# Side chains at a minibinder interface with bacterioferritin

The target was bacterioferritin.

Target sequence: MQGNKNVIDGLNTLLGYELAAMDQYFVHSQMYLDWGLHKLYERINHEFDDEKSHATKLIERMLFLGGKPDMETRVGYKVGNTVAEMLQSDLRVEYEVADKLRTVIAMCESEKDFVTRDMLMILLDDTEMDHAHWLEQQLGLIERLGLANYQQSQM

Starting binder sequence: DELERMSYNELKVRLADEMEEAGVSPEDIRATFAGIFASAEGGSEASIMRNLREAIRAVRRARQ

Folding the sequences together gives this model.
């Protein structure tokens, strides 16, 4: 199928963000594992798997539309040095992804690409209601319990 | 039974919420969590979750 160029470009923008999120979660998961924070390791490794699934859906749709996945345009990110910094960085990535998803969803709507729009709505729901919400709760727990208590809960 | 279906993450959030609603100071909230984790340090997640449920029940009883 020959798809709309603007839709394909939007999917590629999203792919860059999803691949960057994937890399960040993978690196963070390994840092938590090394630090003995096994609960964080397990959950963040699950986030890595979810981002891989999101990237898969973007690539599959893009290829169906006749587009070519872009591996050259990358979103920059900062690893962080502490649990709190790393979770804050993760949350910022999720907010950026959600913002880009909203933009591309609106464009898919205006181009009448309802199949792509519907697929992206699922990704937006995951991003907000699963990923970002969980991160917001963790940062809130750090504030309310203190970092030492929070990290103990994650061993 | 509602508490028995809650995840570890949900129980931590629920206890903090209910203690704040009951007017427990931030210092006492932190001390309570420290005590829960210390009493189960090296213990199973199930042990910690039981302690969290009991703490929630205690907060609810104190508010009645």
């Amino acid at each position: 199928m020959q798809g709309n160029k603007n839709v394909i470009d939007g999917l590629n923008t999203l792919l860059g963000y999803e691949l960057a999120a994937m890399d960040q979660y993978f690196v963070h998961s390994q840092m938590y594992l090394d630090w003995g924070l096994h609960k964080l390791y397990e959950r963040i490794n699950h986030e890595f798997d979810d981002e891989k699934s999101h990237a898969t859906k973007l690539i599959e749709r893009m290829l169906f539309l006749g587009g070519k996945p872009d591996m050259e345009t990358r979103v920059g990110y900062k690893v962080g040095n502490t649990v709190a910094e790393m979770l804050q960085s993760d949350l910022r990535v999720e907010y950026e992804v959600a913002d880009k998803l909203r933009t591309v969803i609106a464009m898919c709507e205006s181009e009448k690409d309802f199949v792509t729009r519907d697929m992206l709505m699922i990704l937006l729901d995951d991003t907000e209601m699963d990923h970002a919400h969980w991160l917001e709760q963790q940062l809130g727990l750090i504030e309310r319990l203190g970092l030492a208590n929070y990290q103990q809960s994650q061993m | 039974d509602e508490l028995e279906r809650m995840s570890y993450n949900e129980l931590k959030v629920r206890l903090a919420d209910e203690m704040e609603e009951a007017g427990v100071s931030p210092e006492d909230i932190r001390a309570t969590f420290a005590g829960i984790f210390a009493s189960a340090e090296g213990g199973s997640e199930a042990s910690i979750m039981r302690n969290l449920r009991e703490a929630i029940r205690a907060v609810r009883r104190a508010r009645q």

Every structure and binding outcome here came from computation rather than experiment.

## The binder's helices and target L141 and L145

Step 1 made V13I, A16I, R30S and A34S, and ranked worse than the starting design, the initial baseline. V13 had rested on target L141, while R30 lay against target L145 and hydrogen-bonded to the target's E143 backbone and N149. The binder now docked differently, with I13 and I16 near target Y95 and S30 at target L139. Losing arginine's reach may have loosened the original placement.

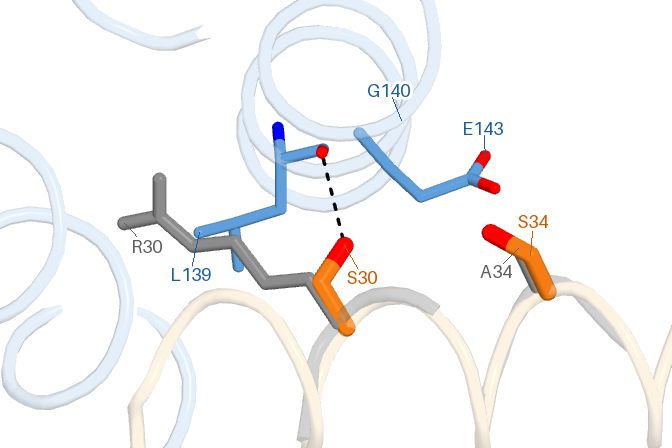
R30S and A34S near target L139, G140 and E143, with the old binder overlaid on the new pose (old side chains gray, new orange, target blue). In every panel, a dashed line is a polar contact in that particular model; the discussion ignores those that don't recur across predictions.

Step 2 combined F33M and E45L and ranked far lower. F33, in helix 2, had covered target L145, and E45, in helix 3, had formed a salt bridge with target K39. The variant could not be placed reliably. Methionine lacks a ring and leucine a charge, so either loss could have mattered.

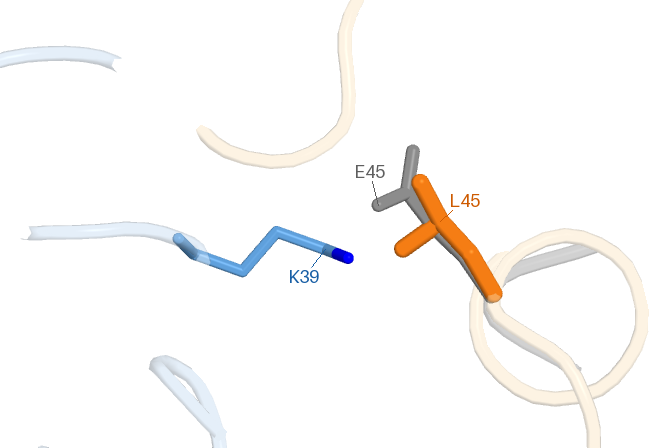
E45L beside target K39, with the variant laid onto the earlier pose.

With K12N, F33M, A34T and E45W, step 3 was expected to be a much weaker binder. No dependable complex emerged. Besides altering positions 33 and 45, it shortened K12, which had lain along target L141 and hydrogen-bonded to target S153.

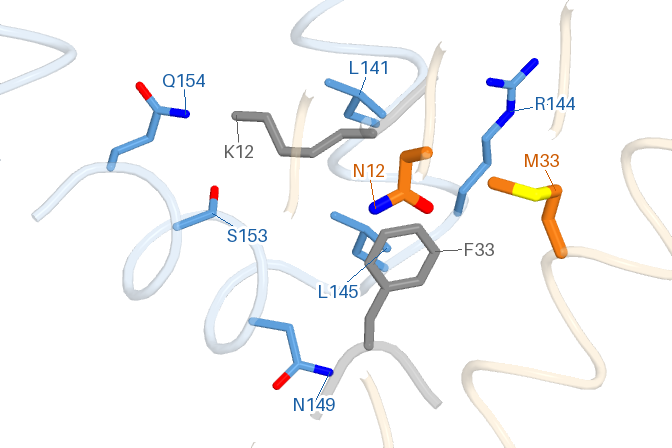
K12N and F33M near target L141, L145 and S153.

Step 4 introduced Y8S, N9S, K12S and V13M into helix 1 and ranked far worse. Y8 had touched target K39 and S153, hydrogen-bonding to the latter's backbone; S8 held no lasting contact. S9 kept the hydrogen bond to target Q138 but lost the one to Q137, and S12 only grazed the target's leucines. M13 reached target Q137 and L141, apparently too little compensation for three small serines.

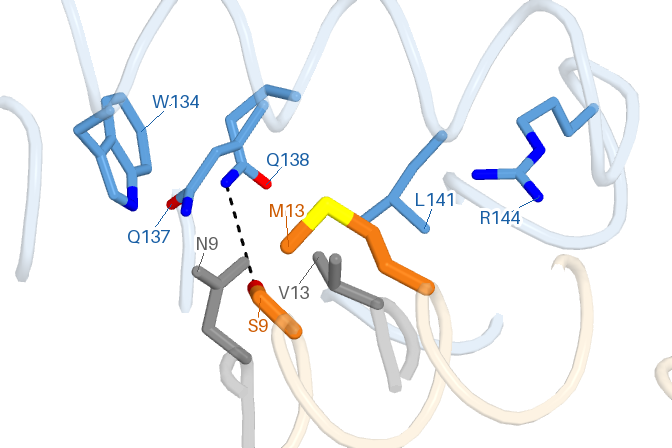
N9S and V13M near target Q137, Q138 and L141.

F33E and E41F, in step 5, ranked far lower, and the docking became uncertain. Glutamate put a charge where a ring had met nonpolar target L145, a likely mismatch. The binder's loop residue E41 had made no persistent contact.

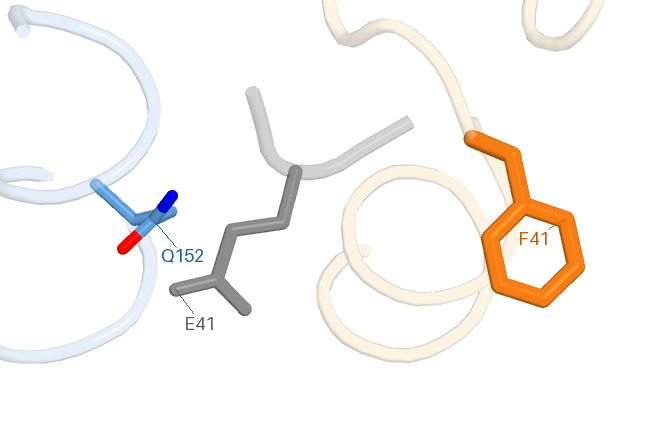
E41F near target Q152, with the variant laid onto the earlier pose.

Step 6 tried F33Y and F37Y and ranked worse. Y33 kept target L145 and added N149, whereas Y37 kept target N149, Q152 and S153 but left L145. Neither hydroxyl gained a hydrogen bond, so the added polarity may have been a cost without a return.

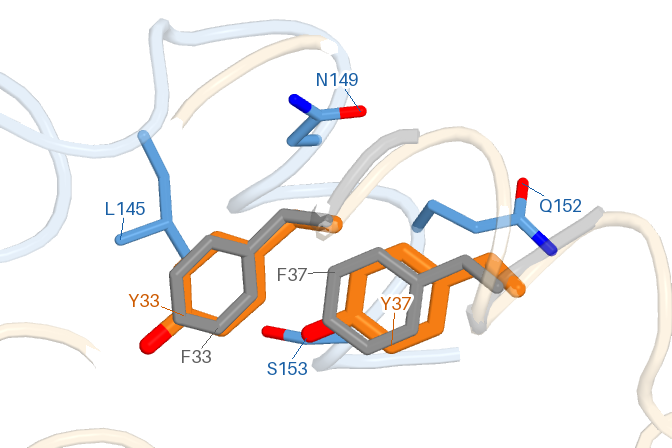
F33Y and F37Y beside target L145, N149, Q152 and S153.

In step 7, R30K and F33W ranked far worse, with no trustworthy placement. Both original residues had contacted target L145. Lysine keeps arginine's charge but offers fewer hydrogen-bond donors, and tryptophan needs more room than phenylalanine; the pairing left their effects unresolved.

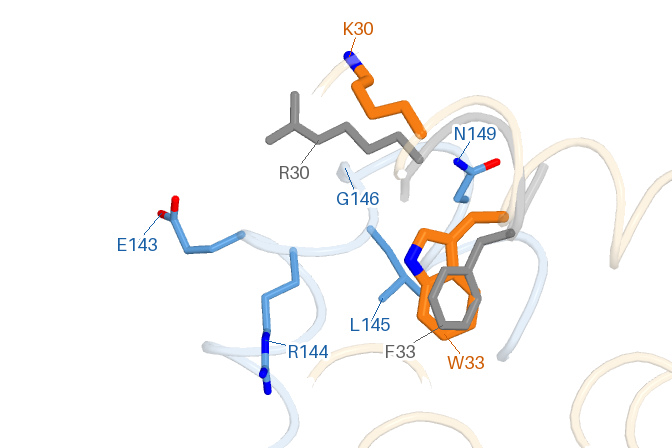
R30K and F33W near target E143, L145 and N149.

## The polar neighbors Q137, Q138 and N149 on the target

Step 8 made N9Q, V13I, R30S and G35A and ranked lower. The binder relocated: Q9 met target R102 and E128 instead of Q137 and Q138, I13 met target Y95 and D99, and S30 met target A84 and Q88. Step 1 had also moved with V13I and R30S, suggesting that one or both disfavored the original site.

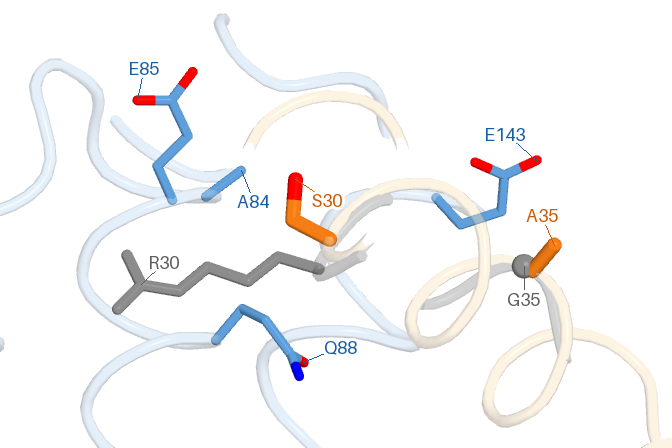
R30S and G35A with target A84, Q88 and E143, the old binder overlaid on the new pose.

Y8D, N9F, F37L and E41I made step 9 a weaker expected binder. D8 hydrogen-bonded to target S153 but abandoned K39, and F9 traded two hydrogen bonds for contact with target L141. L37 touched target A148, N149 and Q152, while I41 stayed unengaged. Binder residues K12 and V13 came off target L141, and R30 off L145, suggesting a less snug fit despite new contacts from K12.

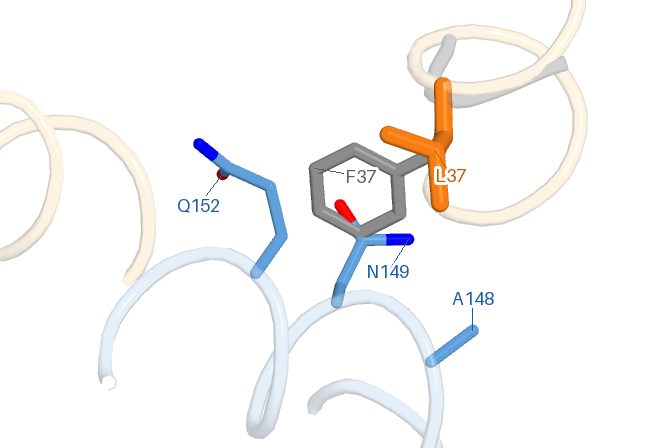
F37L near target A148, N149 and Q152, with the old binder overlaid on the new pose.

Step 10, F33M with A34T, ranked far worse and gave no reliable complex. All three variants with M33 had now done so, which implicated the lost ring over target L145, although methionine was never tested alone.

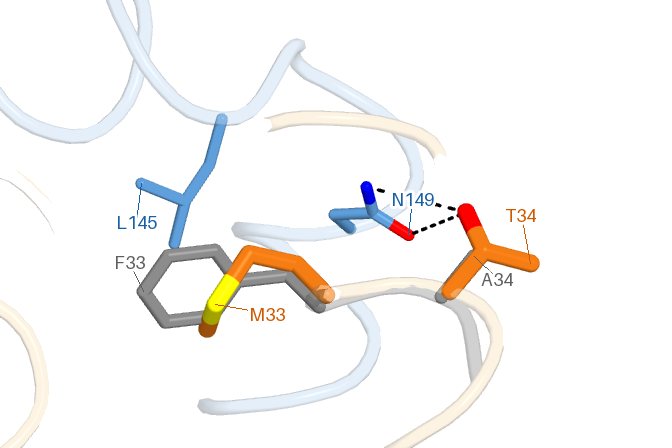
F33M and A34T beside target L145 and N149.

Step 11 brought Y8T, V13Y, R30L and A34G and ranked far lower. Y13 gained hydrogen bonds to the target backbone at Q137 and L141, but T8 disengaged and L30 lost the bond to target E143. N9 also lost its bond to target Q138. These losses, perhaps with glycine weakening helix 2, seemed to outweigh the gains.

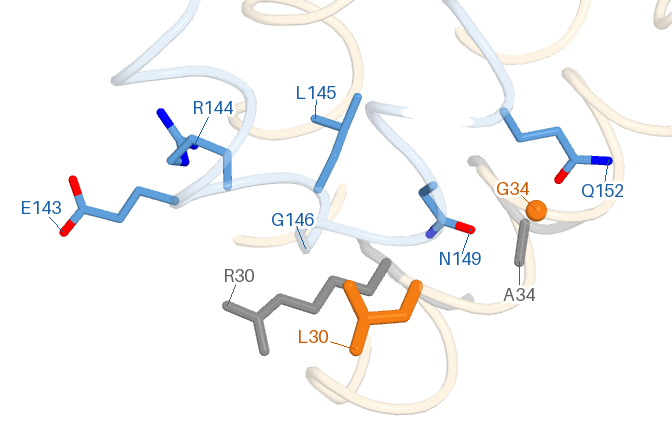
R30L and A34G near target E143, L145 and N149.

A34V and E41I ranked far worse in step 12, leaving the binder's position unresolved. A34 had only brushed target N149 and E41 had been unengaged, so the contacts did not explain this. A branched valine might have crowded the interface or strained the helix.

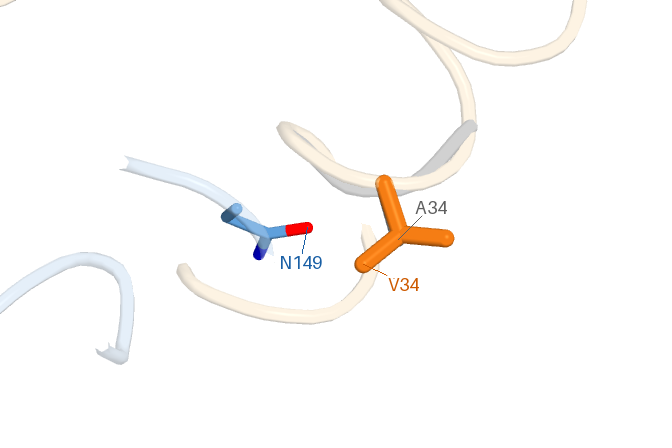
A34V beside target N149, with the variant laid onto the earlier pose.

## The target surface from R144 to S153

Step 13 made D17P, E20K, F33L and F37T and was expected to bind far more weakly. No credible docking remained. The edits removed both acids that had paired with target R144, put proline inside helix 1, and stripped both rings from target L145.

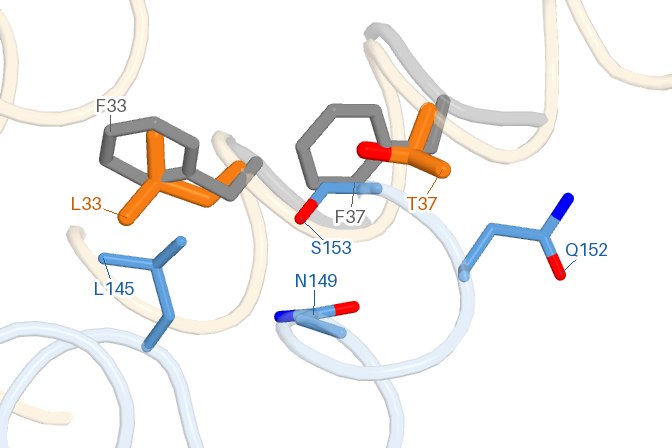
F33L and F37T near target L145, N149, Q152 and S153, with the variant laid onto the earlier pose.

Step 14 paired A16V with F37L and ranked better, becoming the new baseline. Alanine had hardly reached target R144 and L145; valine sat against both, plausibly filling a gap with its extra methyl groups. L37 gave up target L145 but kept N149, Q152 and S153, and binder V13 gained target Q137. Neither edit was tested alone.

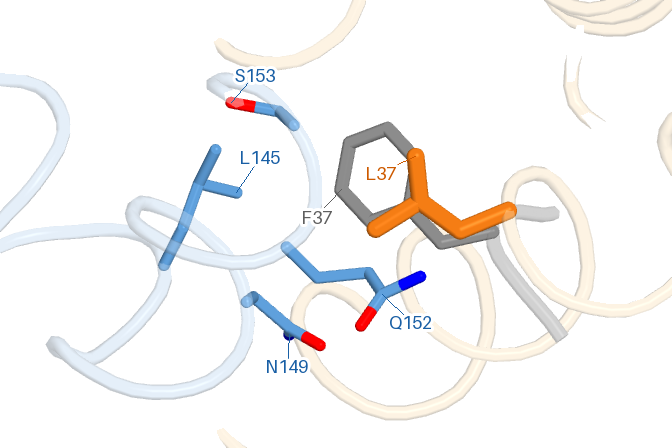
F37L beside target L145, N149, Q152 and S153.

Y8N and E20D, in step 15, ranked lower than this baseline. N8 only skimmed target K39 and lost S153, while D20 lost the salt bridge to target R144. Both replacements seemed too short here, although V16 gained a backbone hydrogen bond to that arginine.

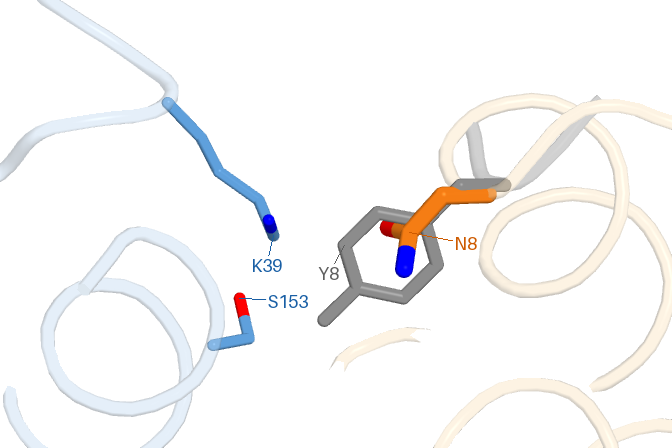
Y8N near target K39 and S153.

Step 16 combined Y8N, N9Q, K12V and V16Q and ranked far worse, without a dependable placement. It altered much of helix 1's contact face at once, including putting a polar amide where valine had met target R144 and L145.

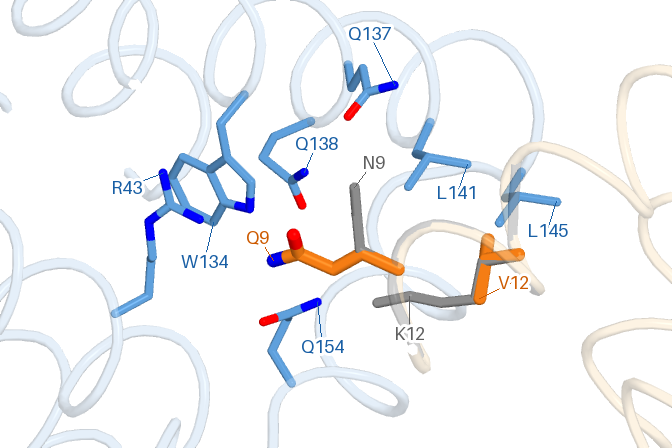
N9Q and K12V near target Q137, Q138 and L141, with the variant laid onto the earlier pose.

With V16G, D17A, R30F and E45S, step 17 was expected to be a far weaker binder. Its docking was unreliable, plausibly because it removed valine's bulk, the acids facing target R144 and K39, and the arginine lying along target L145.

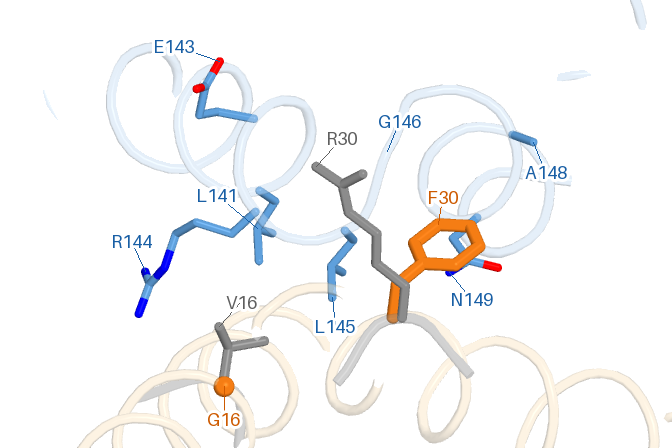
V16G and R30F near target R144, L145 and N149, with the variant laid onto the earlier pose.

Step 18 made E20D and L37F and ranked far lower. This time D20 kept the salt bridge to target R144, and F37 touched the same residues as leucine had. Only the contact between binder V13 and target Q137 disappeared, too little to explain so large a drop.

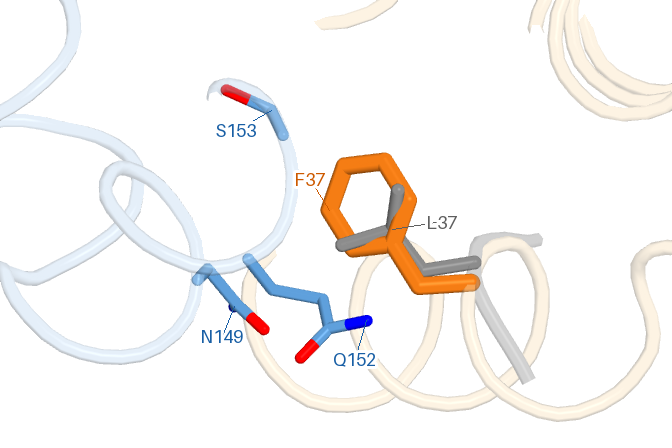
L37F beside target N149, Q152 and S153.

In step 19, E10D, K12L, F33W and L37F ranked higher and were carried forward. W33 kept target L145 and N149, reached S153, and hydrogen-bonded to the N149 backbone, as an indole can and a phenyl ring cannot. L12 touched target S153 where lysine had touched L141, which binder V16 now covered. F37 retained target Q152 and S153, D10 stayed unengaged, and R30 lost its bond to target N149. Tryptophan was a plausible contributor, but step 7 suggested that it depended on its neighbors.

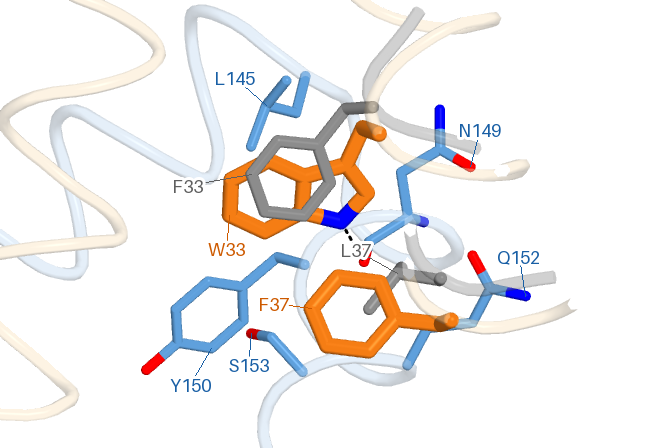
F33W and L37F beside target L145, N149, Q152 and S153.

## The whole interface

The design from step 19 was the best overall. It differed from the start by E10D, K12L, A16V and F33W, ranked far better than it, and had a confidently predicted interface.

Final binder sequence: DELERMSYNDLLVRLVDEMEEAGVSPEDIRATWAGIFASAEGGSEASIMRNLREAIRAVRRARQ

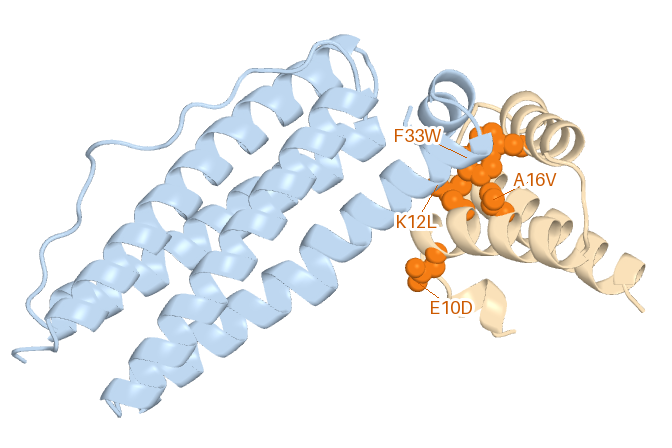
The final complex, with the target pale blue, the binder pale orange and side chains differing from the start as orange spheres.

Since edits always came in groups, the preferences remained inferences. The predictions favored compact nonpolar side chains, binder V13 and V16, over target L141 and L145. They favored a large ring at binder position 33 spanning target L145, N149 and S153, with L12 and phenylalanine or leucine at 37 nearby. Around this core they favored D17 and E20 for target R144, E45 and Y8 for target K39, N9 for the target's Q137 and Q138, and R30 for target L145 and the adjacent backbone. The changes to avoid, on these predictions, were removing the ring at 33, shortening Y8 or E20, replacing R30 or A34, and giving up the acids that met the target's positive charges.